# Designing a minibinder against a jujube ADP-ribosyl cyclase

Target: MTSTGKCLESSSSSSPWKHDVFLSFRGEDTRTGFTDHLYHALDGKAIDTFRDTEGLVRGEAISPALLKGIEESRFAIIVLSEKYATSSWCLDEVAEIVKCHRVRGQTIIPVFYHVEPNHVRNQTGTFGEPFTHKHKDQDVNRVNRWREALSLVANIHPCWELKADGRYVILHFNTNFLINFFEMRIYS

Starting binder: RKKVFSFTFPGNISPREFEISIVLLEVEKEKLKALIKENGGDEDLVEFLRAFEEATEAFKEWYEEQNR

The predicted pose of the binder on its target:
């Protein structure tokens, strides 16, 4: 499609968003189920979703095309999983998403996939282990941007939280200090 | 004993956030259904699914009320 329709549809301010959602995730943790299902469910609702599956294996800087995909998405869904922070690609993505949030008003929707939000916020526990090993020789400014981005994302509300509690999965919708409970406790 | 639930829904979310939230809830519901099947129709999980569906409907009703 040409850009002619875009020009005719624009008001005095152009729409910066080419996509509804940018989906950031660590494929190693989620490729066999959650994010693939989420992507297709979003697509089935005509929610235009950009997903970079090739970035899952790269060790290089984010490509210009990926940067543009991030910048042109109205929402960023960040699936924070156990091994998310092992990938410098994912960490560069979350840092860019936070930049777009601050500069362009992109809305961030964090999803805590089997990780504790507090561990993401503080880069501790198993989630934070790469910062003491794999990333210890990285540029200090780059690492600081990564840590700051993760802390910001972990403090965003509302957020979606997926937890395991023995045999049960708990979905938690958290809005600041006022808690809307979808959480159920089952006693036996 | 089962607990009676009460819900509090502060603030508003955008129509697009609501749509995305519904997708996230539906994806999780399908996972729960699969888990129930894998565990032979476990009664505790079935009860959790019922409660999950009720909470989802309450969330939809809350959103609709905020946007009248």
């Amino acid at each position: 499609m040409t850009s002619t329709g875009k020009c005719l549809e624009s008001s005095s301010s152009s729409s910066p968003w080419k996509h509804d959602v940018f989906l950031s995730f660590r494929g190693e943790d989620t490729r066999t189920g959650f994010t693939d299902h989420l992507y297709h469910a979003l697509d089935g609702k005509a929610i235009d979703t950009f997903r970079d599956t090739e970035g899952l294996v790269r060790g290089e800087a984010i490509s210009p095309a990926l940067l543009k995909g991030i910048e042109e998405s109205r929402f960023a869904i960040i699936v924070l999983s156990e091994k998310y922070a092992t990938s410098s690609w994912c960490l560069d993505e979350v840092a860019e998403i936070v930049k777009c949030h601050r500069v362009r008003g992109q809305t961030i929707i964090p999803v805590f996939y089997h990780v504790e939000p507090n561990h993401v916020r503080n880069q501790t526990g198993t989630f934070g282990e790469p910062f003491t090993h794999k990333h210890k020789d990285q540029d200090v400014n780059r690492v600081n941007r990564w840590r700051e981005a993760l802390s910001l994302v972990a403090n965003i509300h509302p957020c979606w939280e997926l937890k395991a509690d023995g045999r049960y999965v708990i979905l938690h919708f958290n809005t600041n200090f006022l808690i809307n409970f979808f959480e159920m406790r089952i006693y036996s | 004993r089962k607990k009676v639930f009460s819900f509090t829904f502060p603030g508003n979310i955008s129509p697009r956030e609501f749509e995305i939230s519904i997708v996230l809830l539906e994806v999780e519901k399908e996972k729960l259904k699969a888990l129930i099947k894998e565990n032979g129709g476990d009664e505790d999980l079935v009860e959790f699914l019922r409660a999950f569906e009720e909470a989802t409907e309450a969330f939809k009703e809350w959103y609709e009320e905020q946007n009248r």

The target is an ADP-ribosyl cyclase/cyclic ADP-ribose hydrolase from Ziziphus jujuba, possibly a single domain of it. The site spans a helical stretch from Phe34 to Lys45, strand residues such as Phe75, Ile109 and Tyr113, and the C-terminal segment from Phe173 to Ser188. The 68-residue binder has a short strand, a loop and two helices, and begins without a reliable docked position.

Every structure here is computed, and every binding outcome is a prediction drawn from a modeled interface, not a measurement. Substitutions are always in the binder, and each trial starts from the best design so far.

## The first helix and the strand

Trial 1 is R16H/V27I, and the predicted binding outcome is a loss against the starting design. Both positions lie in the first helix, where histidine replaces a long cation and isoleucine adds a carbon. Neither design docks convincingly, so contacts cannot explain the result.

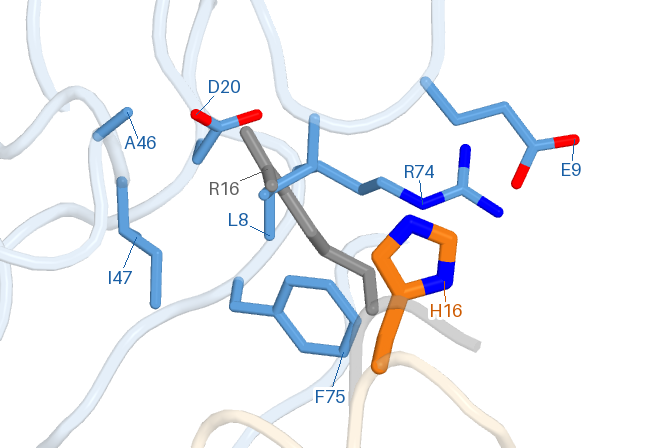
R16H near target Asp20, Ile47, Arg74 and Phe75, with the old side chain gray, the new one orange and target residues blue. Throughout, dashed lines are the polar contacts of just the one model drawn; the text goes by what most predictions agree on, which may be fewer bonds.

Trial 2 is K31E, and its predicted effect on binding is positive. This charge reversal in the first helix gives the binder a credible pose, with Glu31 just grazing target Phe34 and His37. An acid may suit this neighborhood better than lysine, although such faint contacts explain little. Glu31 is carried forward.

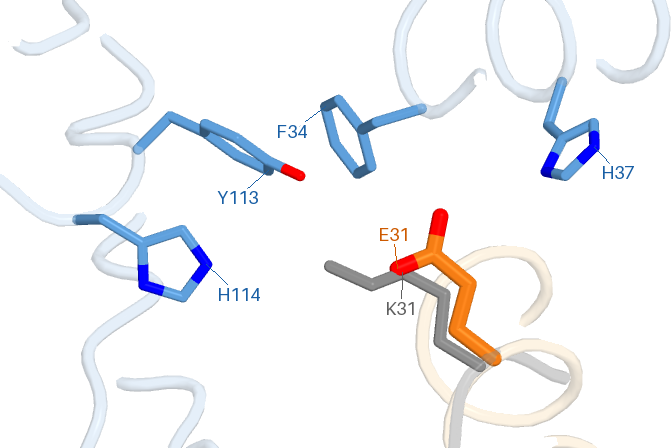
K31E with target Phe34, His37, Tyr113 and His114.

Following F5Y/E28Q in trial 3, the target is expected to be bound better than by the best design so far. The pose shifts. On the binder strand, Phe5 only brushes target Phe181, Phe182 and Glu183, whereas Tyr5 packs against target Ile186. In the first helix, position 28 loses its charge and moves from target Leu171 to Trp160. Firmer strand packing may help, but this trial cannot separate the substitutions. Both are kept.

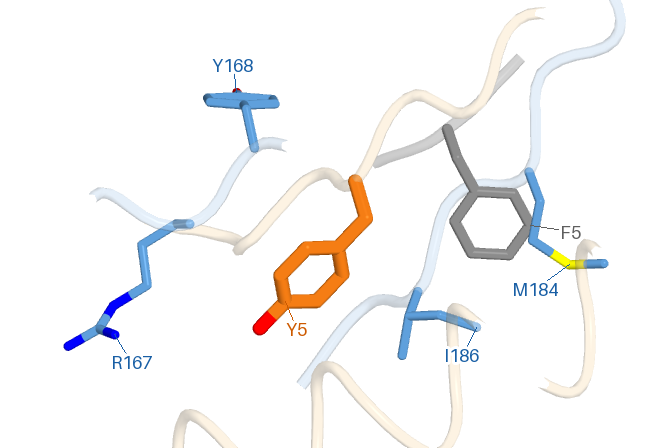
F5Y with target Tyr168, Met184 and Ile186, the old binder overlaid on the new pose.

Trial 4 is Y5F/E30R, under which predicted binding is impaired. Without its hydroxyl, position 5 leaves target Ile186 for Phe181 in a shifted pose, and binder Phe9 loses target Phe173. Position 30 of the first helix rests on target His37 with either charge. The displaced strand is a plausible cause, though the arginine may contribute. The pair is dropped.

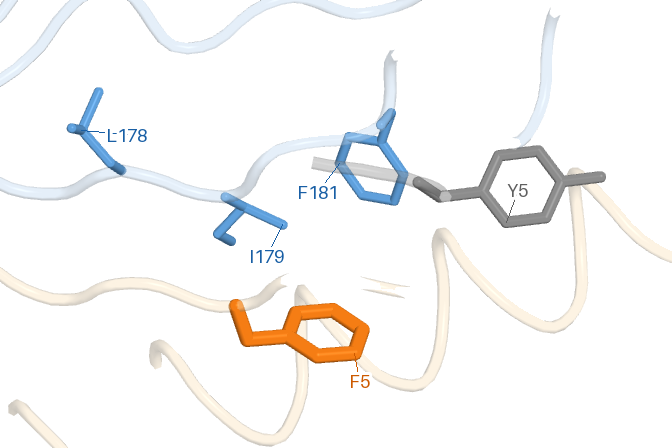
Y5F with target Leu178, Ile179 and Phe181, the old binder overlaid on the new pose.

## The loop and the start of the first helix

Trial 5 is R16D, and the predicted binding outcome is a large loss. Arg16 forms a salt bridge with target Asp20, hydrogen-bonds to the backbone of target Ala46 and lies against target Ile47 and Phe75. Asp16 pairs with target Arg74 and still meets Phe75, but the pose moves, separating binder Ile20 from target Ile47 and binder Val23 from target Lys45. One salt bridge apparently cannot replace arginine's combination of reach, charge and packing. Arg16 stays.

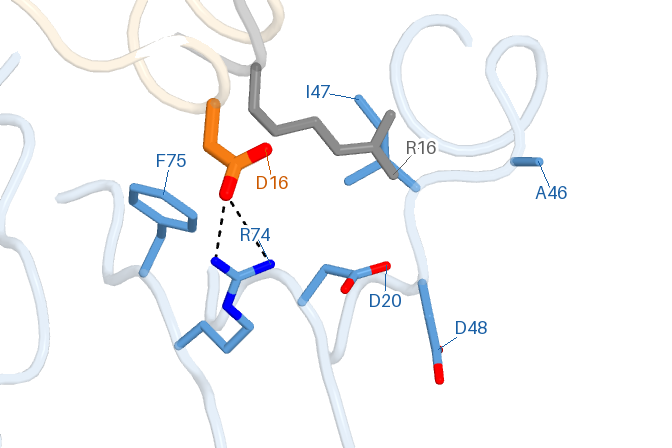
R16D with target Asp20, Ala46, Ile47, Arg74 and Phe75.

Trial 6 is I13E, and its predicted effect on binding is neutral. Ile13, in the loop, only skims target Thr175, and Glu13 makes no lasting contact in the shifted pose. There seems to be little here to lose. Ile13 is retained.

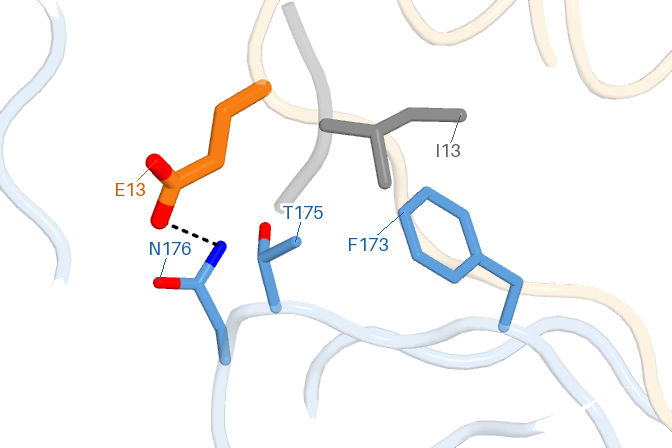
I13E with target Phe173, Thr175 and Asn176.

Following E19Y in trial 7, the target is expected to be bound far worse. Glu19, in the first helix, hardly reaches target Ile47, while Tyr19 packs against it. As the pose shifts, binder Phe7 gains target Phe182, but binder Arg16 loses Ile47 and binder Phe9 loses target Phe173. The ring may be crowding a surface that Arg16 already uses. Glu19 remains.

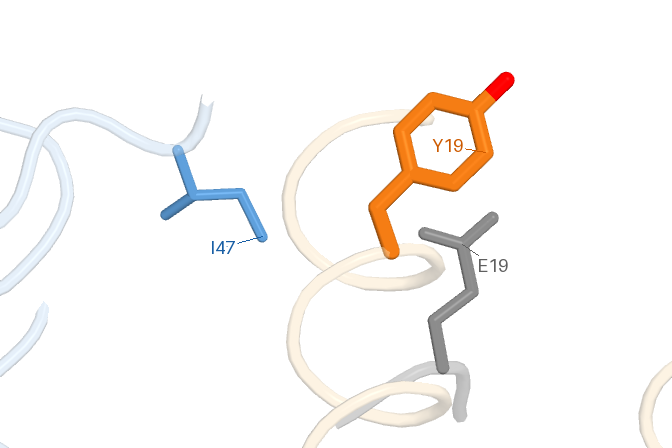
E19Y with target Ile47.

Trial 8 is P10A/I20M, under which predicted binding is severely impaired. Beforehand, Pro10 in the loop rests on target Phe173, and Ile20 in the first helix sits among target Val21, Ile47 and Phe75. Afterward, no dependable pose remains. Both replacements are more flexible, which could loosen either the loop or the hydrophobic fit. Neither is kept.

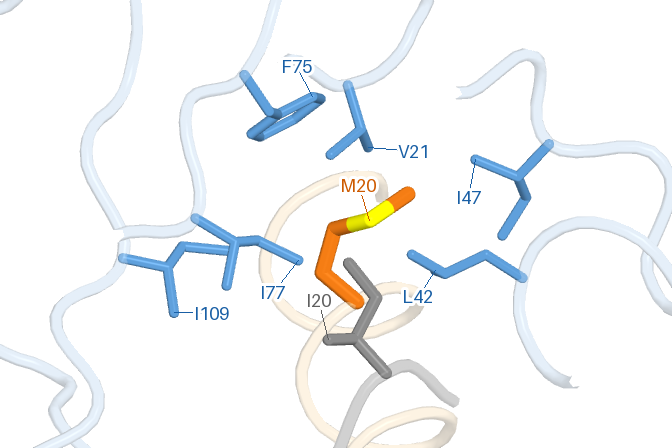
I20M with target Val21, Leu42, Ile47 and Phe75.

## The faces of the two helices

Trial 9 is L25F/E31M, and the predicted binding outcome is a large loss. Leu25 packs against target Trp160 and Glu31 against target Tyr113, but the variant has no trustworthy placement. Extra bulk at 25 or a hydrophobic side chain at 31 could be responsible. The pair is discarded.

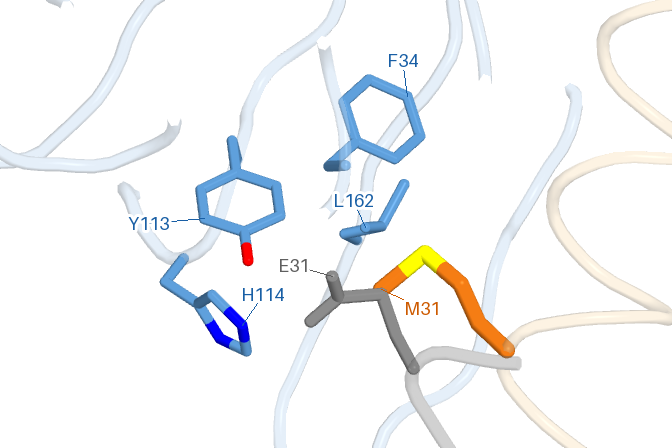
E31M with target Phe34, Tyr113, His114 and Leu162.

Trial 10 is L24M/E31N, and its predicted effect on binding is neutral. In the first helix, Met24 keeps leucine's contacts with target Leu38 and Trp160 and adds target Val111, while the shorter Asn31 lets go of target Tyr113. The pose shifts, and binder Phe9 leaves target Phe173. On the strand side, binder Lys3 and Tyr5 gain backbone hydrogen bonds to target Ser188 and Ile186, and binder Val4 meets target Tyr187. Gains and losses may cancel, and the best design so far stands.

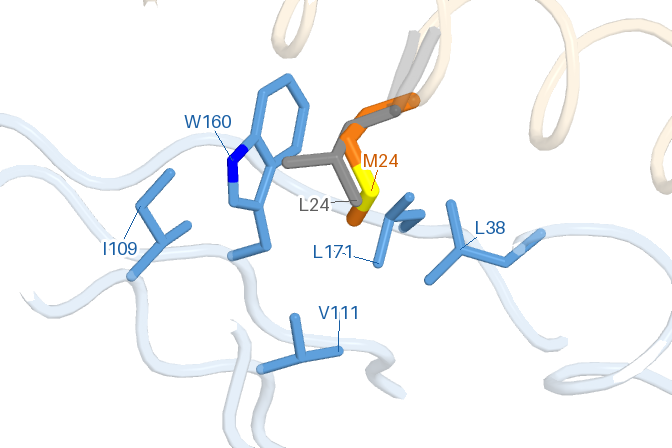
L24M with target Leu38, Ile109, Val111 and Trp160.

Following P10L/V23W in trial 11, the target is expected to be bound far worse. Pro10 rests on target Phe173, and Val23 in the first helix nestles against target Ala41, Leu42 and Lys45. The variant cannot be placed with confidence. Tryptophan may be too large for this meeting of helices, but the loop also loses its proline. Both substitutions are dropped.

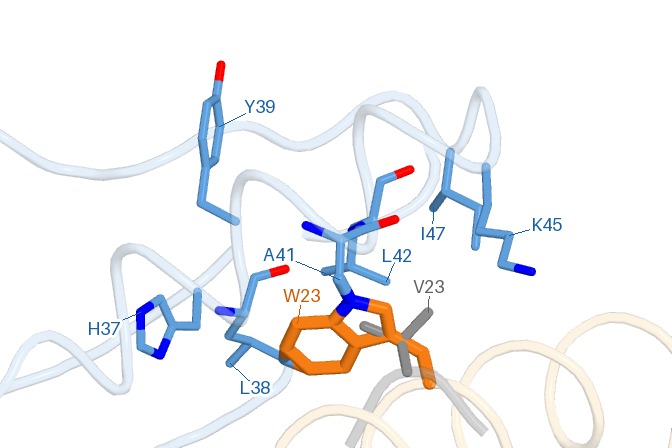
V23W with target Leu38, Ala41, Leu42 and Lys45.

Trial 12 is A58I, under which predicted binding is preserved. In the second helix, Ile58 turns alanine's glancing contact with target Phe182 and Met184 into firm packing. In the shifted pose, binder Val4 also reaches target Tyr187, and binder Glu47 hydrogen-bonds to target Ser188. The contacts do not explain why these additions bring no gain. Ala58 stays.

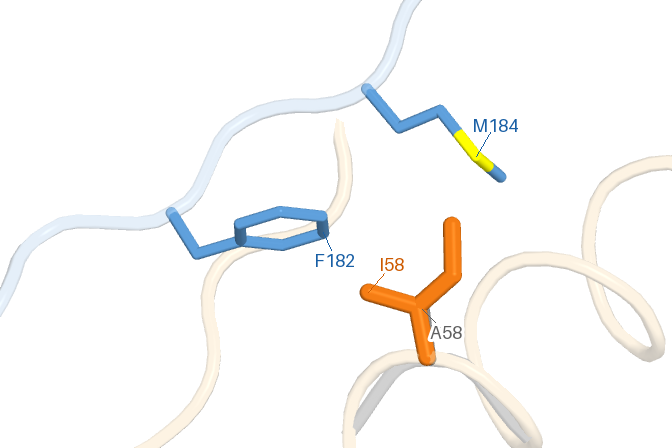
A58I with target Phe182 and Met184.

Trial 13 is V23L/E30Y, and the predicted binding outcome is a loss. Leu23 keeps target Ala41, Leu42 and Lys45, and Tyr30 keeps target His37, but the pose moves. Binder Tyr5 gains a backbone hydrogen bond to target Met184, and binder Glu19 settles on target Ile47. Meanwhile, binder Arg16 loses its bond to target Ala46, binder Ile20 leaves target Val21, and binder Phe9 leaves target Phe173. Either larger side chain could be levering the helix out of place. Neither is adopted.

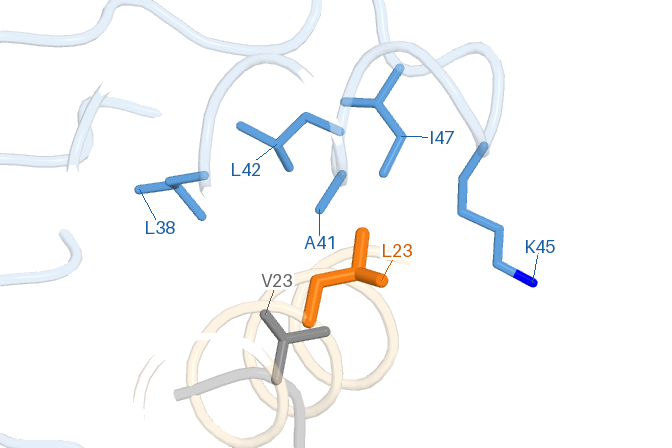
V23L with target Ala41, Leu42 and Lys45.

Trial 14 is Q28E, and its predicted effect on binding is neutral. Position 28 trades target Trp160 for Leu162 and Val169, while binder Ser21 takes over from Phe9 at target Phe173. Since undoing E28Q makes little difference, the gain in trial 3 probably comes from Tyr5. Gln28 remains.

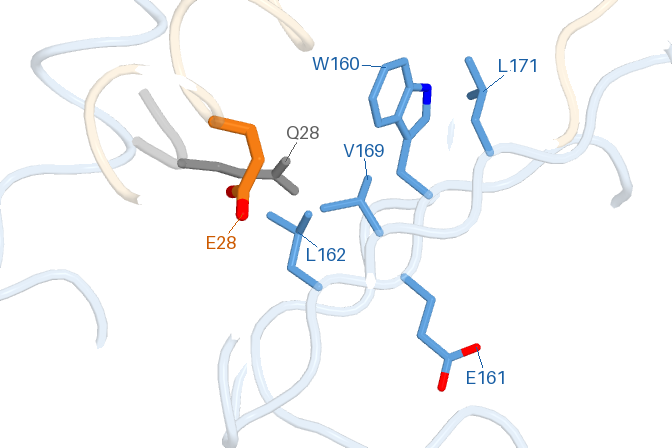
Q28E with target Trp160, Leu162 and Val169.

Following L25V/E47W in trial 15, the target is expected to be bound about as well as before. Val25 no longer reaches target Trp160. In the second helix, Glu47 brushes target Ile186 and Ser188, and Trp47 touches target Val169 and Met184 just as lightly. The shifted pose brings binder Phe48 onto target Leu171 and takes binder Phe9 off target Phe173. The exchange seems roughly even, and the pair is not kept.

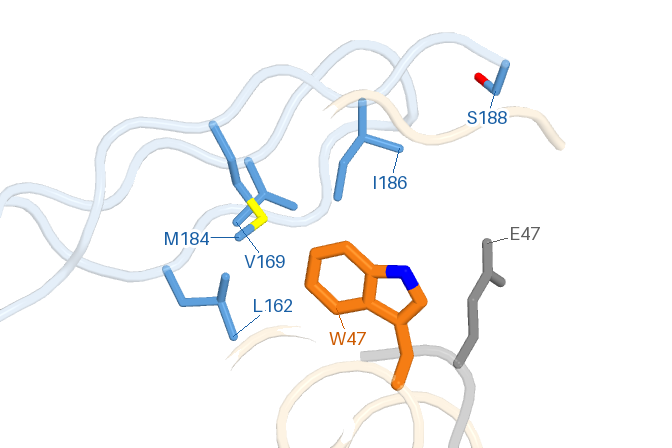
E47W with target Val169, Met184, Ile186 and Ser188.

## The strand edge and the hydrophobic center

Trial 16 is S6E/Y63F, under which predicted binding is improved. On the strand, Ser6 scarcely meets target Glu183 and Met184, whereas Glu6 lies along target Arg185 and forms a salt bridge with it in a shifted pose. Position 63, in the second helix, has no stable target contact either way. The charge pair is the likelier explanation, though an indirect effect of Phe63 is not excluded. Both are carried forward.

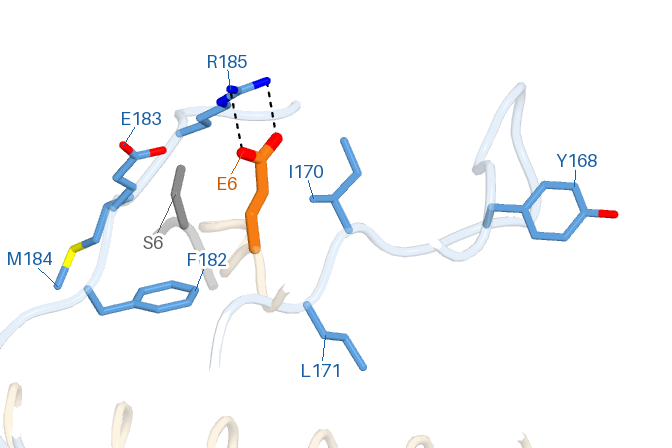
S6E with target Glu183, Met184 and Arg185.

Trial 17 is P10I/E31Q, and the predicted binding outcome is a loss. Pro10, now against target Pro158, gives way to an isoleucine against target Phe177. Gln31 keeps target Phe34 but loses the packing and hydrogen bond that Glu31 makes with target Tyr113. The shifted pose adds a contact between binder Ile20 and target Ile77. Since Asn31 is tolerated alongside Met24 in trial 10, the lost proline is at least as plausible a cause as the lost acid. Neither substitution is retained.

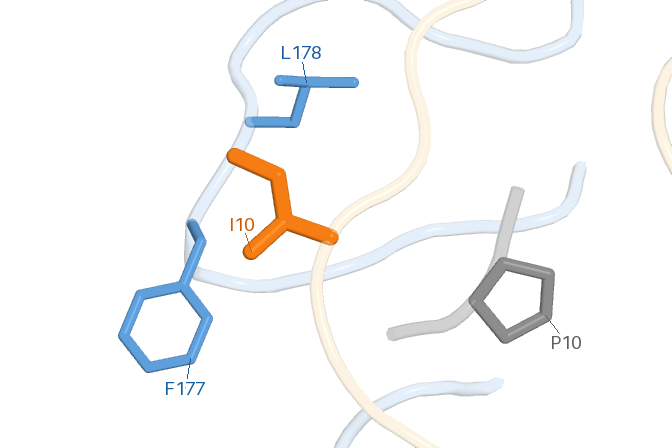
P10I with target Phe177 and Leu178, the old binder overlaid on the new pose.

Trial 18 is S21K, and its predicted effect on binding is positive. Ser21, in the first helix, has no persistent target contact, while Lys21 packs against target Ile109 and Phe181, presumably through its long hydrocarbon stem. The pose also shifts at the strand. Binder Val4 and Glu6 gain backbone hydrogen bonds to target Tyr187 and Arg185, respectively, and Glu6 adds a hydrogen bond to Tyr187. Both the packing and the strand pairing probably contribute. Lys21 is kept.

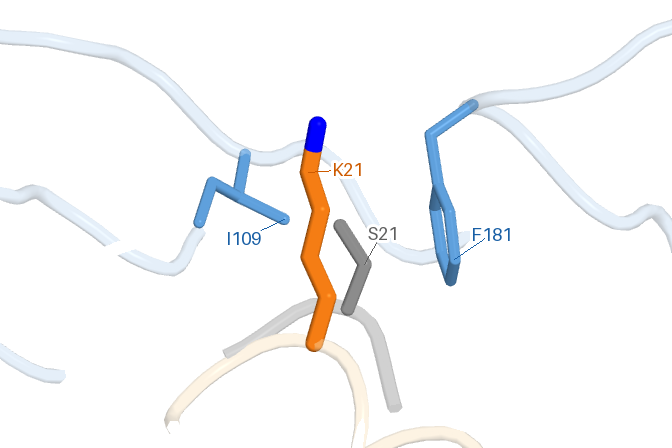
S21K with target Ile109 and Phe181.

## The resulting complex

The best design overall comes from trial 18 and carries F5Y/S6E/S21K/E28Q/K31E/Y63F. Its interface is modeled with confidence, and it is predicted to bind far better than the starting design.

Final binder: RKKVYEFTFPGNISPREFEIKIVLLEVQKEELKALIKENGGDEDLVEFLRAFEEATEAFKEWFEEQNR

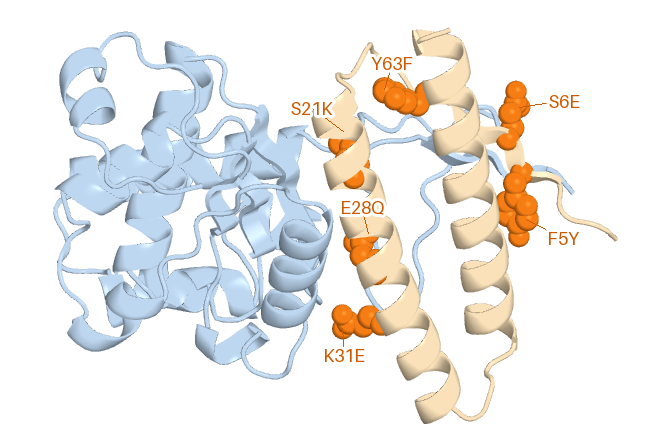
The final complex, with the target pale blue, the binder pale orange and side chains that differ from the start as orange spheres.

## What the target wants from a binder

The predictions favor a strand paired with the target's C-terminal strand. Binder Val4, Glu6 and Thr8 make backbone hydrogen bonds to target Tyr187, Arg185 and Glu183. Tyrosine at 5 packs on target Ile186, and an acid at 6 complements target Arg185.

Along the first helix, they favor arginine at 16 for target Asp20 and the Ala46 backbone, and a long side chain such as lysine at 21 for target Ile109 and Phe181. Aliphatic Ile20, Val23, Leu24 and Val27 cover the surface running from target Val21 and Phe75 to Phe34 and Leu38. Glutamate is preferred over lysine at 31, where it hydrogen-bonds to target Tyr113. In the second helix, Phe48, Phe52 and Phe59 meet target Phe173, Ile179 and Phe181, though these positions go untested.

The clearest things to avoid are aspartate at 16 and tyrosine at 19. Replacing Pro10, enlarging Val23 or changing Glu30 also accompanies predicted losses, but always with a second substitution. Extra contacts alone, as with Ile58, need not improve predicted binding, so each new side chain is best judged together with its effect on the rest of the interface.